# Reading an antibody interface with an MmcQ-like protein

The target, an MmcQ-like protein: MNLETYYEYCLSKKGASEHFPFDEDTLVFKVGGKMFALSSLLQWEKNEPSVNLKCDPERAQELRAEYDDIKPGFHMSKVHWNTIALNGSLSNTLIKELIDHSYELVFKSLTKKIQNEIIELEN

The starting antibody Fv: VH: QVQLVQSGAEVKKPGASVKVSCKASGYNFIQFYMEWVRQAPRQGLEWMGEITPRLDITRLNQKFKDRVTMTRDTSTSTVYMELSSLRSEDTAVYYCARDGVTNTPKYWGQGTLVTVSS VL: DIVMTQTPLSLSVTPGQPASISCRSSQSLLSLDDTSQLYWYLHKPGQPPQLLIYEASNRASGVPDRFSGSGSGTDFTLKISRVEAEDVGVYYCMQNLGRQITFGGGTKVEIK

The two are predicted to dock like this:
């Protein structure tokens, strides 16, 4: 998956926006003020792209056991986050599914008020 | 119920190798990482490395470089740690431990005493 | 490597009294999602180590509520509100933020 495809897909999620909350390098996508995807632009430039995505803890363990390109979240809670290599053997379909999973977990953690505000946004 | 049963105590001479086994039961063996941790006499715990049983991939403590080999046999649900070129400072209790959802040691074997003496 | 320093090296406690163990890391253990990658283990005599606390403050399953962890960044504390005879052993902090796991030197807790 290339940077443009990754960027456009994350922004296609309803209520998603891009941020650089930590430094100029760490691209973060948020929904309702909470992070659902993080990656290093320098790692993209080095052709070693990866993304941190939130994941159900039991599913995260299964994914790590199944795929070498899926590791415990780097610099994140290893209970709730995976680091996913984007230059390896994982299909774009699976990567998009994992982005969706992260987005939905973060969306569900928002207050009902914020969830409703996002649902009512124009597409 | 998660159980890890390790092989018995061993006495070795300097320069030899030792292979410690850890037989797992009570869970799906390939779904969780296995860690190896040792404790030398009157010292703290020291992490040696981990193995992914499904893919036979390891992450090793750099201190042990090429002296340690971690392997597994999925047909017997067993992991192995082999330490070569043994020195007296390798005298320790060696533990296997299965990770929990934190990807950190949670379920531990009983430990295997390895004594290296001239 | 991230160096983990524990104090005190040993503690002698009257049964029913509180105990407090400090752990300091050579660099911040705070992850980008604001969790601290700090863990506490108890190694009782004749038993393998057991996980007490994960991510600085969460009790592992089956751990009594007299155990609590606190702290963030580089300074962490394990507290035992009322020490019992079964709490005797060596307590270790551990970090798993970086590429290698490292343990603290341990704190021995005894009953006096």
């Amino acid at each position: 998956m290339n940077l443009e495809t990754y960027y456009e897909y994350c922004l296609s999620k309803k209520g998603a926006s891009e941020h650089f909350p930590f430094d100029e390098d760490t691209l973060v996508f948020k929904v309702g003020g909470k992070m659902f995807a993080l990656s290093s632009l320098l790692q993209w430039e080095k052709n070693e792209p990866s993304v941190n995505l939130k994941c159900d803890p039991e599913r995260a363990q299964e994914l790590r056991a199944e795929y070498d390109d899926i590791k415990p979240g780097f610099h994140m809670s290893k209970v709730h986050w995976n680091t996913i290599a984007l230059n390896g053997s994982l299909s774009n379909t699976l990567i998009k599914e994992l982005i969706d999973h992260s987005y939905e977990l973060v969306f569900k953690s928002l207050t009902k008020k914020i969830q409703n505000e996002i649902i009512e946004l124009e597409n | 119920q998660v159980q890890l049963v390790q092989s018995g105590a061993e006495v070795k001479k300097p320069g030899a190798s030792v292979k410690v086994s850890c037989k797992a039961s009570g869970y799906n063996f390939i779904q969780f990482y296995m860690e190896w941790v040792r404790q030398a006499p009157r010292q703290g715990l020291e992490w040696m490395g981990e193995i992914t049983p499904r893919l036979d991939i390891t992450r090793l403590n750099q201190k042990f470089k090429d002296r340690v080999t971690m392997t597994r046999d999925t047909s017997t649900s067993t992991v192995y740690m082999e330490l070569s070129s043994l020195r007296s400072e390798d005298t320790a209790v060696y533990y296997c431990a299965r990770d929990g959802v934190t990807n950190t040691p949670k379920y531990w074997g009983q430990g295997t005493l390895v004594t290296v003496s001239s | 490597d991230i160096v983990m320093t524990q104090t005190p090296l040993s503690l002698s406690v009257t049964p029913g009294q509180p105990a407090s163990i400090s752990c300091r890391s050579s660099q911040s253990l705070l992850s980008l999602d604001d969790t601290s990658q700090l863990y506490w283990y108890l190694h009782k005599p004749g038993q393998p180590p057991q996980l007490l606390i994960y991510e600085a403050s969460n009790r592992a399953s089956g751990v009594p509520d007299r155990f609590s962890g606190s702290g963030s960044g580089t300074d962490f504390t394990l507290k035992i509100s009322r020490v019992e005879a079964e709490d005797v052993g060596v307590y270790y902090c551990m970090q798993n933020l970086g590429r290698q796991i490292t343990f603290g030197g341990g704190t021995k807790v005894e009953i006096k």

The site on the target includes a helical stretch from Pro57 to Glu66, then Asp68, Lys71 and Pro72, and a loop from His75 to His80. Broadly, the heavy chain faces the helix and the residues just after it, while the light chain faces the loop. Numbering is sequential along each chain and follows no antibody scheme.

All structures and effects on binding here are computed predictions, not measurements. Each trial is compared with the working design, the best variant up to that point.

## Trial 1: heavy-chain p.Tyr33Arg

Q: How does heavy-chain p.Tyr33Arg look for binding?

A: Poor; predicted binding deteriorates. The tyrosine, in CDR-H1, rests against target Pro72, and aromatic rings generally suit proline. Arginine probably matches it less well, though the variant has no reliable pose.

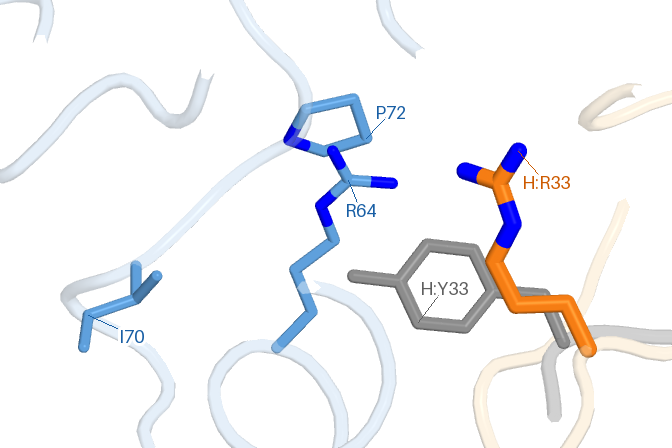
Heavy-chain p.Tyr33Arg laid onto the earlier pose near target Arg64, Ile70 and Pro72, with the old side chain gray, the new one orange and target residues blue. Only one of the repeated predictions is pictured each time, with dashes for its possible hydrogen bonds; only those that persist from model to model count as bonds in the text.

## Trial 2: heavy-chain p.Gln31Asn/p.Tyr33Thr, light-chain p.Glu55Ser

Q: How does predicted affinity change with these three mutations?

A: It falls. Beforehand, heavy-chain Gln31 grazes the target helix, heavy-chain Tyr33 meets target Pro72, and light-chain Glu55 hydrogen-bonds to target Ser77. The shorter replacements may not reach, but their placement is uncertain and their effects cannot be separated.

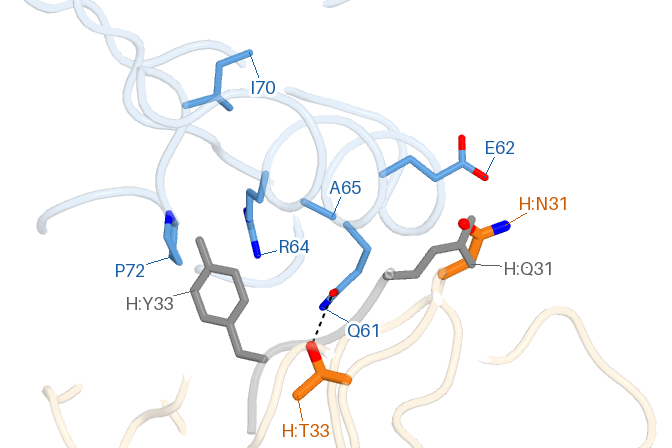
Heavy-chain p.Gln31Asn/p.Tyr33Thr near target Gln61, Glu62, Ala65 and Pro72.

## Trial 3: light-chain p.Leu32Gln/p.Gln37Trp/p.Glu55Tyr

Q: Is this trio an upgrade over the working design?

A: No, it is a large predicted downgrade, with no dependable pose. Light-chain Leu32 normally nestles among target Phe22, Leu38, His75 and Met76, a mostly hydrophobic patch that polar glutamine should suit poorly. The bulky rings introduced beside the target loop could also contribute.

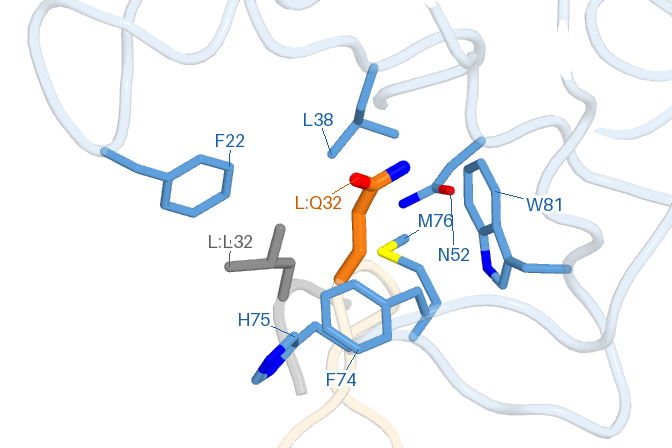
Light-chain p.Leu32Gln laid onto the earlier pose near target Phe22, Leu38, His75 and Met76.

## Trial 4: light-chain p.Ser31Asp

Q: Does light-chain p.Ser31Asp improve or worsen binding?

A: It worsens predicted binding. This CDR-L1 serine lies against target His75 and Met76. A charged group may be costly in such close quarters, but the aspartate cannot be placed with confidence.

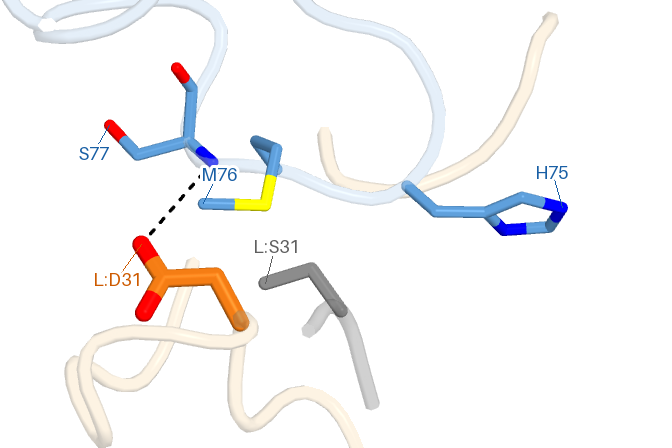
Light-chain p.Ser31Asp beside target His75, Met76 and Ser77.

## Trial 5: light-chain p.Glu55Tyr/p.Asn96Glu/p.Leu97Tyr

Q: Should these mutations go into the affinity-maturation round?

A: No; they are predicted to undermine binding. In the working design, light-chain Glu55 hydrogen-bonds to target Ser77, the light-chain Asn96 backbone bonds to target Lys78, and light-chain Leu97 touches target His75. The variant's geometry is unresolved, and any of the changes could be responsible.

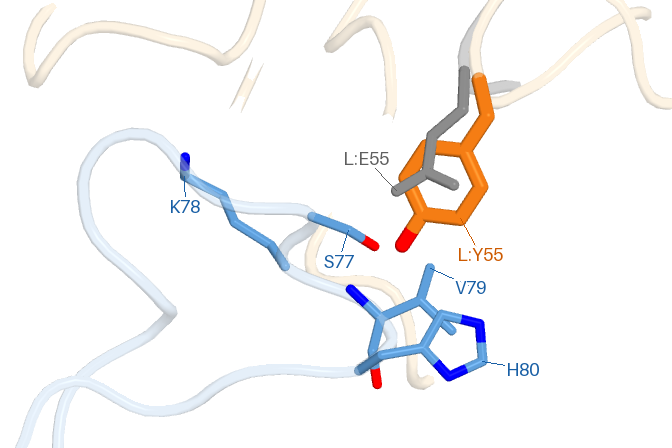
Light-chain p.Glu55Tyr laid onto the earlier pose near target Ser77, Lys78, Val79 and His80.

## Trial 6: heavy-chain p.Gln31Asn/p.Asn103Tyr

Q: How does this pair look for binding?

A: Poor; modelled binding deteriorates. Heavy-chain Asn103, in CDR-H3, hydrogen-bonds to target Arg64 and fits against target Pro72 and Lys78. Tyrosine may be too large there, although no trustworthy pose emerges and the accompanying mutation may matter too.

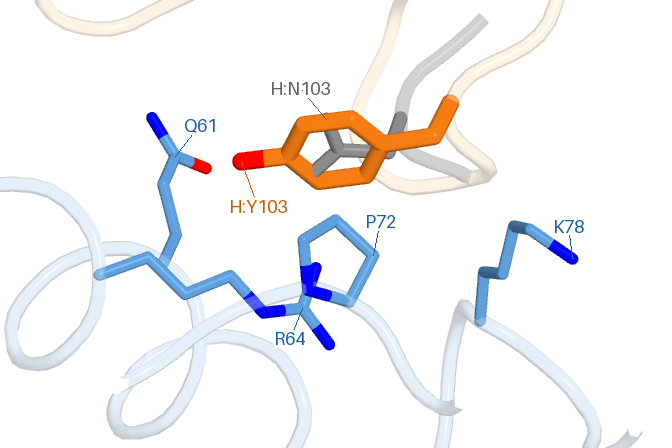
Heavy-chain p.Asn103Tyr among target Gln61, Arg64, Pro72 and Lys78.

## Trial 7: heavy-chain p.Val101Leu

Q: What happens to predicted affinity with heavy-chain p.Val101Leu?

A: It rises sharply. The CDR-H3 valine contacts target Gln61; leucine keeps that contact and also reaches target Pro57. The longer hydrophobic side chain apparently covers more of the helix. This mutation enters the working design.

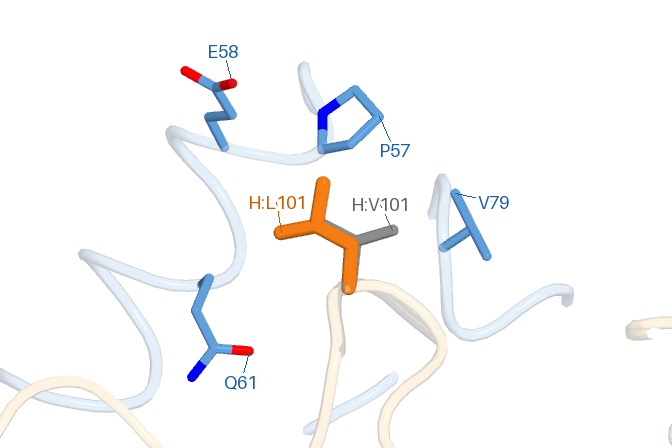
Heavy-chain p.Val101Leu near target Pro57, Glu58, Gln61 and Val79.

## Trial 8: heavy-chain p.Arg54Tyr

Q: Is heavy-chain p.Arg54Tyr an upgrade for binding?

A: No, it is a steep predicted downgrade. This CDR-H2 arginine lies along target Ala65 and Glu66 and hydrogen-bonds to the Ala65 backbone. Tyrosine keeps the packing but loses the bond. Elsewhere, packing disappears between light-chain Ser31 and target His75, and between light-chain Glu55 and target Ser77.

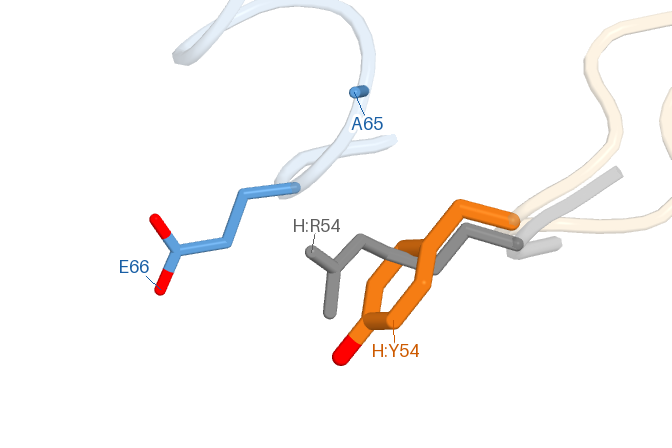
Heavy-chain p.Arg54Tyr beside target Ala65 and Glu66.

## Trial 9: heavy-chain p.Arg54Leu

Q: Can you tell whether heavy-chain p.Arg54Leu improves or worsens binding?

A: It worsens computed binding. Like tyrosine, leucine still touches target Ala65 and Glu66 but gives up the hydrogen bond and the same light-chain contacts. Both results suggest that this acidic end of the helix prefers a positively charged hydrogen-bond donor.

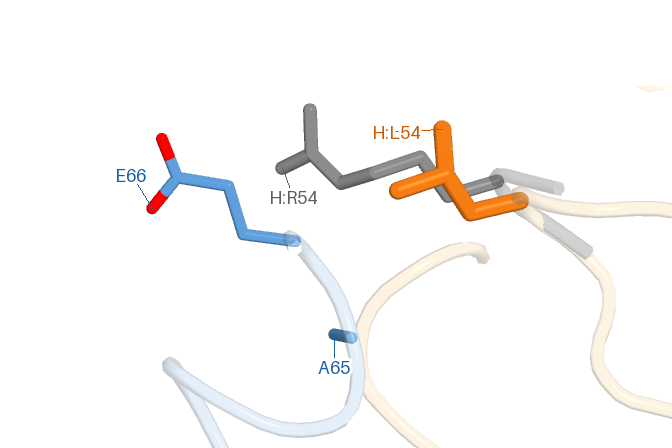
Heavy-chain p.Arg54Leu beside target Ala65 and Glu66.

## Trial 10: heavy-chain p.Gln31Ala, light-chain p.Glu55Tyr

Q: Does this pair belong in the affinity-maturation round?

A: No; it is expected to undermine binding severely, and it gives no reliable pose. Heavy-chain Gln31 now hydrogen-bonds to target Gln61 through its backbone, which alanine could also do. That casts suspicion on replacing light-chain Glu55, the partner of target Ser77, but neither mutation is tested alone.

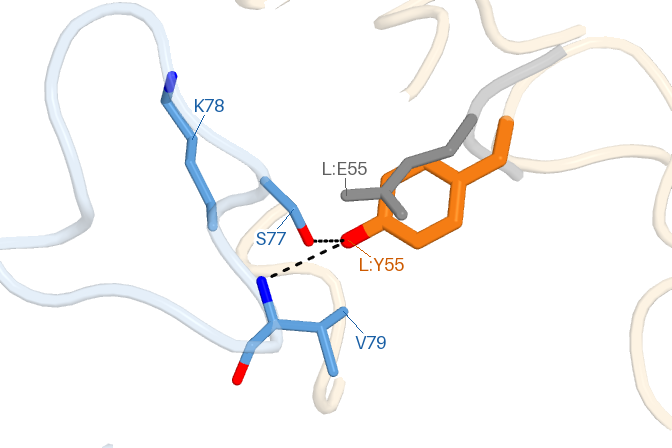
Light-chain p.Glu55Tyr near target Ser77, Lys78 and Val79.

## Trial 11: heavy-chain p.Phe32Tyr/p.Leu55His/p.Thr102Gly

Q: How do these three mutations look for binding?

A: Promising: predicted binding improves. Heavy-chain His55 keeps leucine's contact with target Asp68 and adds hydrogen bonds to that residue and the target Glu66 backbone. Heavy-chain Tyr32 meets target Gln61 as phenylalanine does, while heavy-chain Gly102 only brushes target Val79, which threonine sits against.

Light-chain Glu55 gains contact with target Val79, though some contacts lapse, including the bond from heavy-chain Gln31 to target Gln61. A polar histidine facing an acidic patch plausibly helps, but the credit belongs to the set. All three enter the working design.

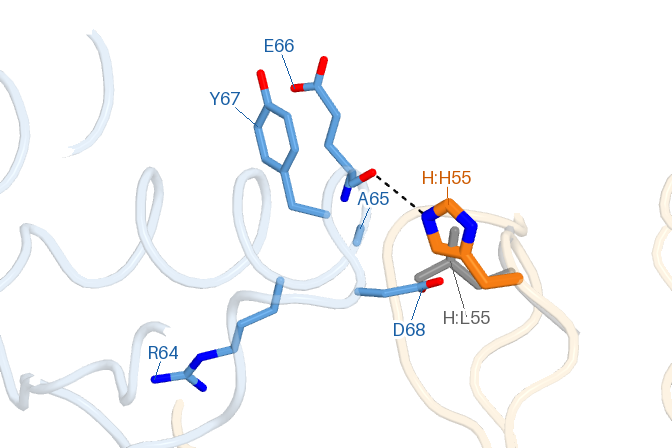
Heavy-chain p.Leu55His near target Glu66, Tyr67 and Asp68.

## Trial 12: heavy-chain p.Gly100Ser

Q: How does predicted affinity respond to heavy-chain p.Gly100Ser?

A: It holds about steady. Both glycine and serine merely skim target Gln61. A new hydrogen bond from heavy-chain Asp99 to that residue brings no evident benefit, so the working design keeps glycine.

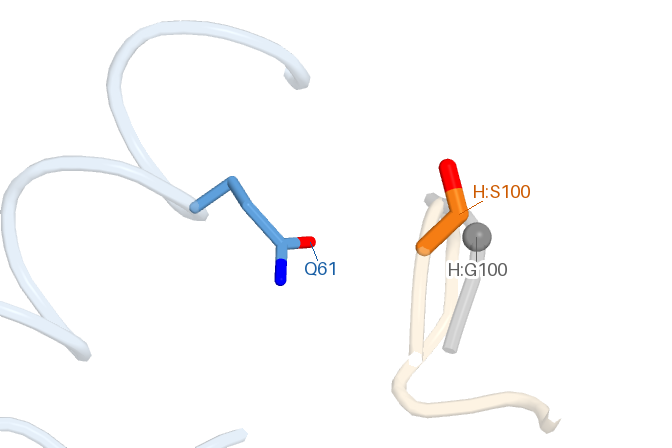
Heavy-chain p.Gly100Ser beside target Gln61.

## Trial 13: light-chain p.Asp33Leu

Q: Is light-chain p.Asp33Leu an upgrade over the working design?

A: No, it is a major predicted downgrade. This CDR-L1 aspartate tucks against target Met76, Ser77 and Trp81 and hydrogen-bonds to the Ser77 backbone. Leucine's side chain cannot make that bond, a likely explanation, although the variant's pose is uncertain.

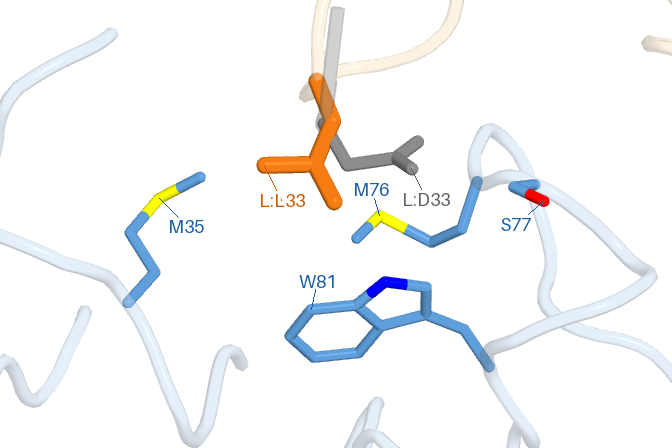
Light-chain p.Asp33Leu among target Met35, Met76, Ser77 and Trp81.

## Trial 14: heavy-chain p.Asp56Gly/p.Ile57Arg

Q: Do these CDR-H2 mutations improve or worsen binding?

A: They improve predicted binding. Heavy-chain Ile57 simply touches target Asp68, whereas arginine adds a salt bridge to it and also contacts target Lys71, despite their like charges. Heavy-chain position 56 makes no lasting contact either way, though removing its negative charge near an acidic surface could help. Their contributions are not separated, and both enter the working design.

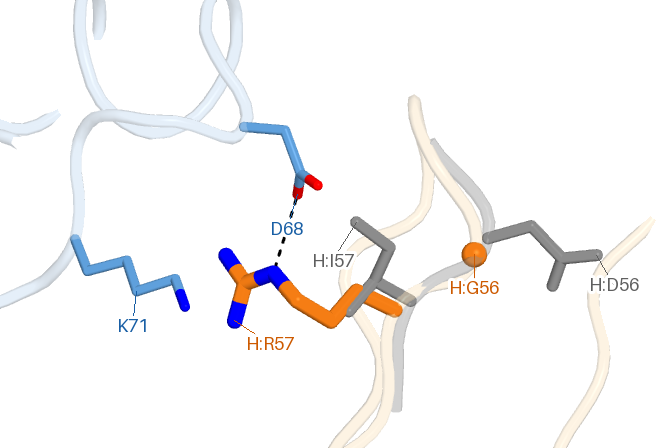
Heavy-chain p.Asp56Gly/p.Ile57Arg near target Asp68 and Lys71.

## Trial 15: heavy-chain p.Tyr33Arg

Q: Should heavy-chain p.Tyr33Arg go into affinity maturation on this updated background?

A: No; it is predicted to undermine binding badly. The tyrosine now rests against target Arg64 and Pro72, and arginine retains only the proline contact, perhaps because the two positive charges repel. Packing is also lost between heavy-chain Arg57 and target Lys71, light-chain Asn96 and target Lys78, and light-chain Leu97 and target His75.

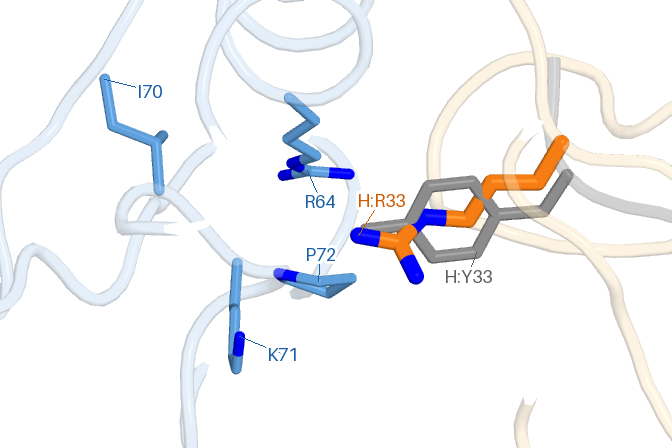
Heavy-chain p.Tyr33Arg near target Arg64, Ile70, Lys71 and Pro72.

## The resulting design

The best design overall comes from trial 14 and carries heavy-chain p.Phe32Tyr/p.Leu55His/p.Asp56Gly/p.Ile57Arg/p.Val101Leu/p.Thr102Gly, with the light chain unchanged. Its predicted binding is far better than the starting design's, and its interface is modelled with confidence.

Its sequence: VH: QVQLVQSGAEVKKPGASVKVSCKASGYNFIQYYMEWVRQAPRQGLEWMGEITPRHGRTRLNQKFKDRVTMTRDTSTSTVYMELSSLRSEDTAVYYCARDGLGNTPKYWGQGTLVTVSS VL: DIVMTQTPLSLSVTPGQPASISCRSSQSLLSLDDTSQLYWYLHKPGQPPQLLIYEASNRASGVPDRFSGSGSGTDFTLKISRVEAEDVGVYYCMQNLGRQITFGGGTKVEIK

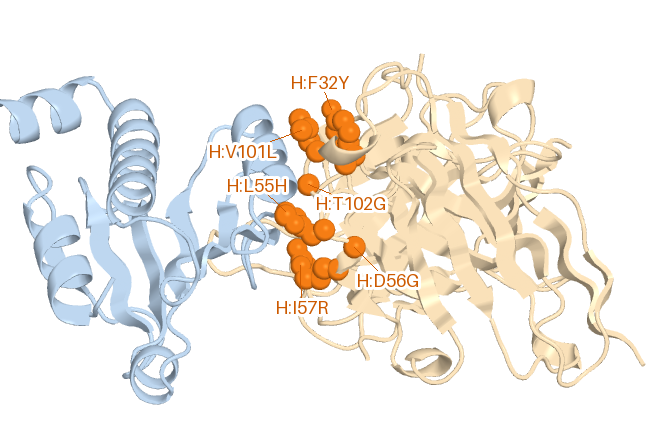
The whole final complex, with the target pale blue, the binder pale orange and side chains that differ from the start as orange spheres.

## What this target wants from a binder

Along the target helix, the predictions favor leucine over valine at heavy-chain 101, reaching target Pro57. This is the only gain traced to a single mutation. Around target Glu66 and Asp68, they favor hydrogen-bond donors and positive charge: heavy-chain Arg54, His55 and Arg57, the last two supported only in combinations. Positive charge does not suit every position, since tyrosine outperforms arginine at heavy-chain 33, beside target Arg64 and Pro72.

At the target loop, the predictions favor a small, neutral light-chain Ser31 and a hydrogen-bond acceptor in light-chain Asp33. They also support keeping hydrophobic light-chain Leu32 and polar light-chain Glu55 and heavy-chain Asn103, although these are changed only alongside other residues.

The changes to avoid, by these predictions, are arginine at heavy-chain 33, aspartate at light-chain 31, and greasy or aromatic replacements like those tried for heavy-chain Arg54 and light-chain Asp33.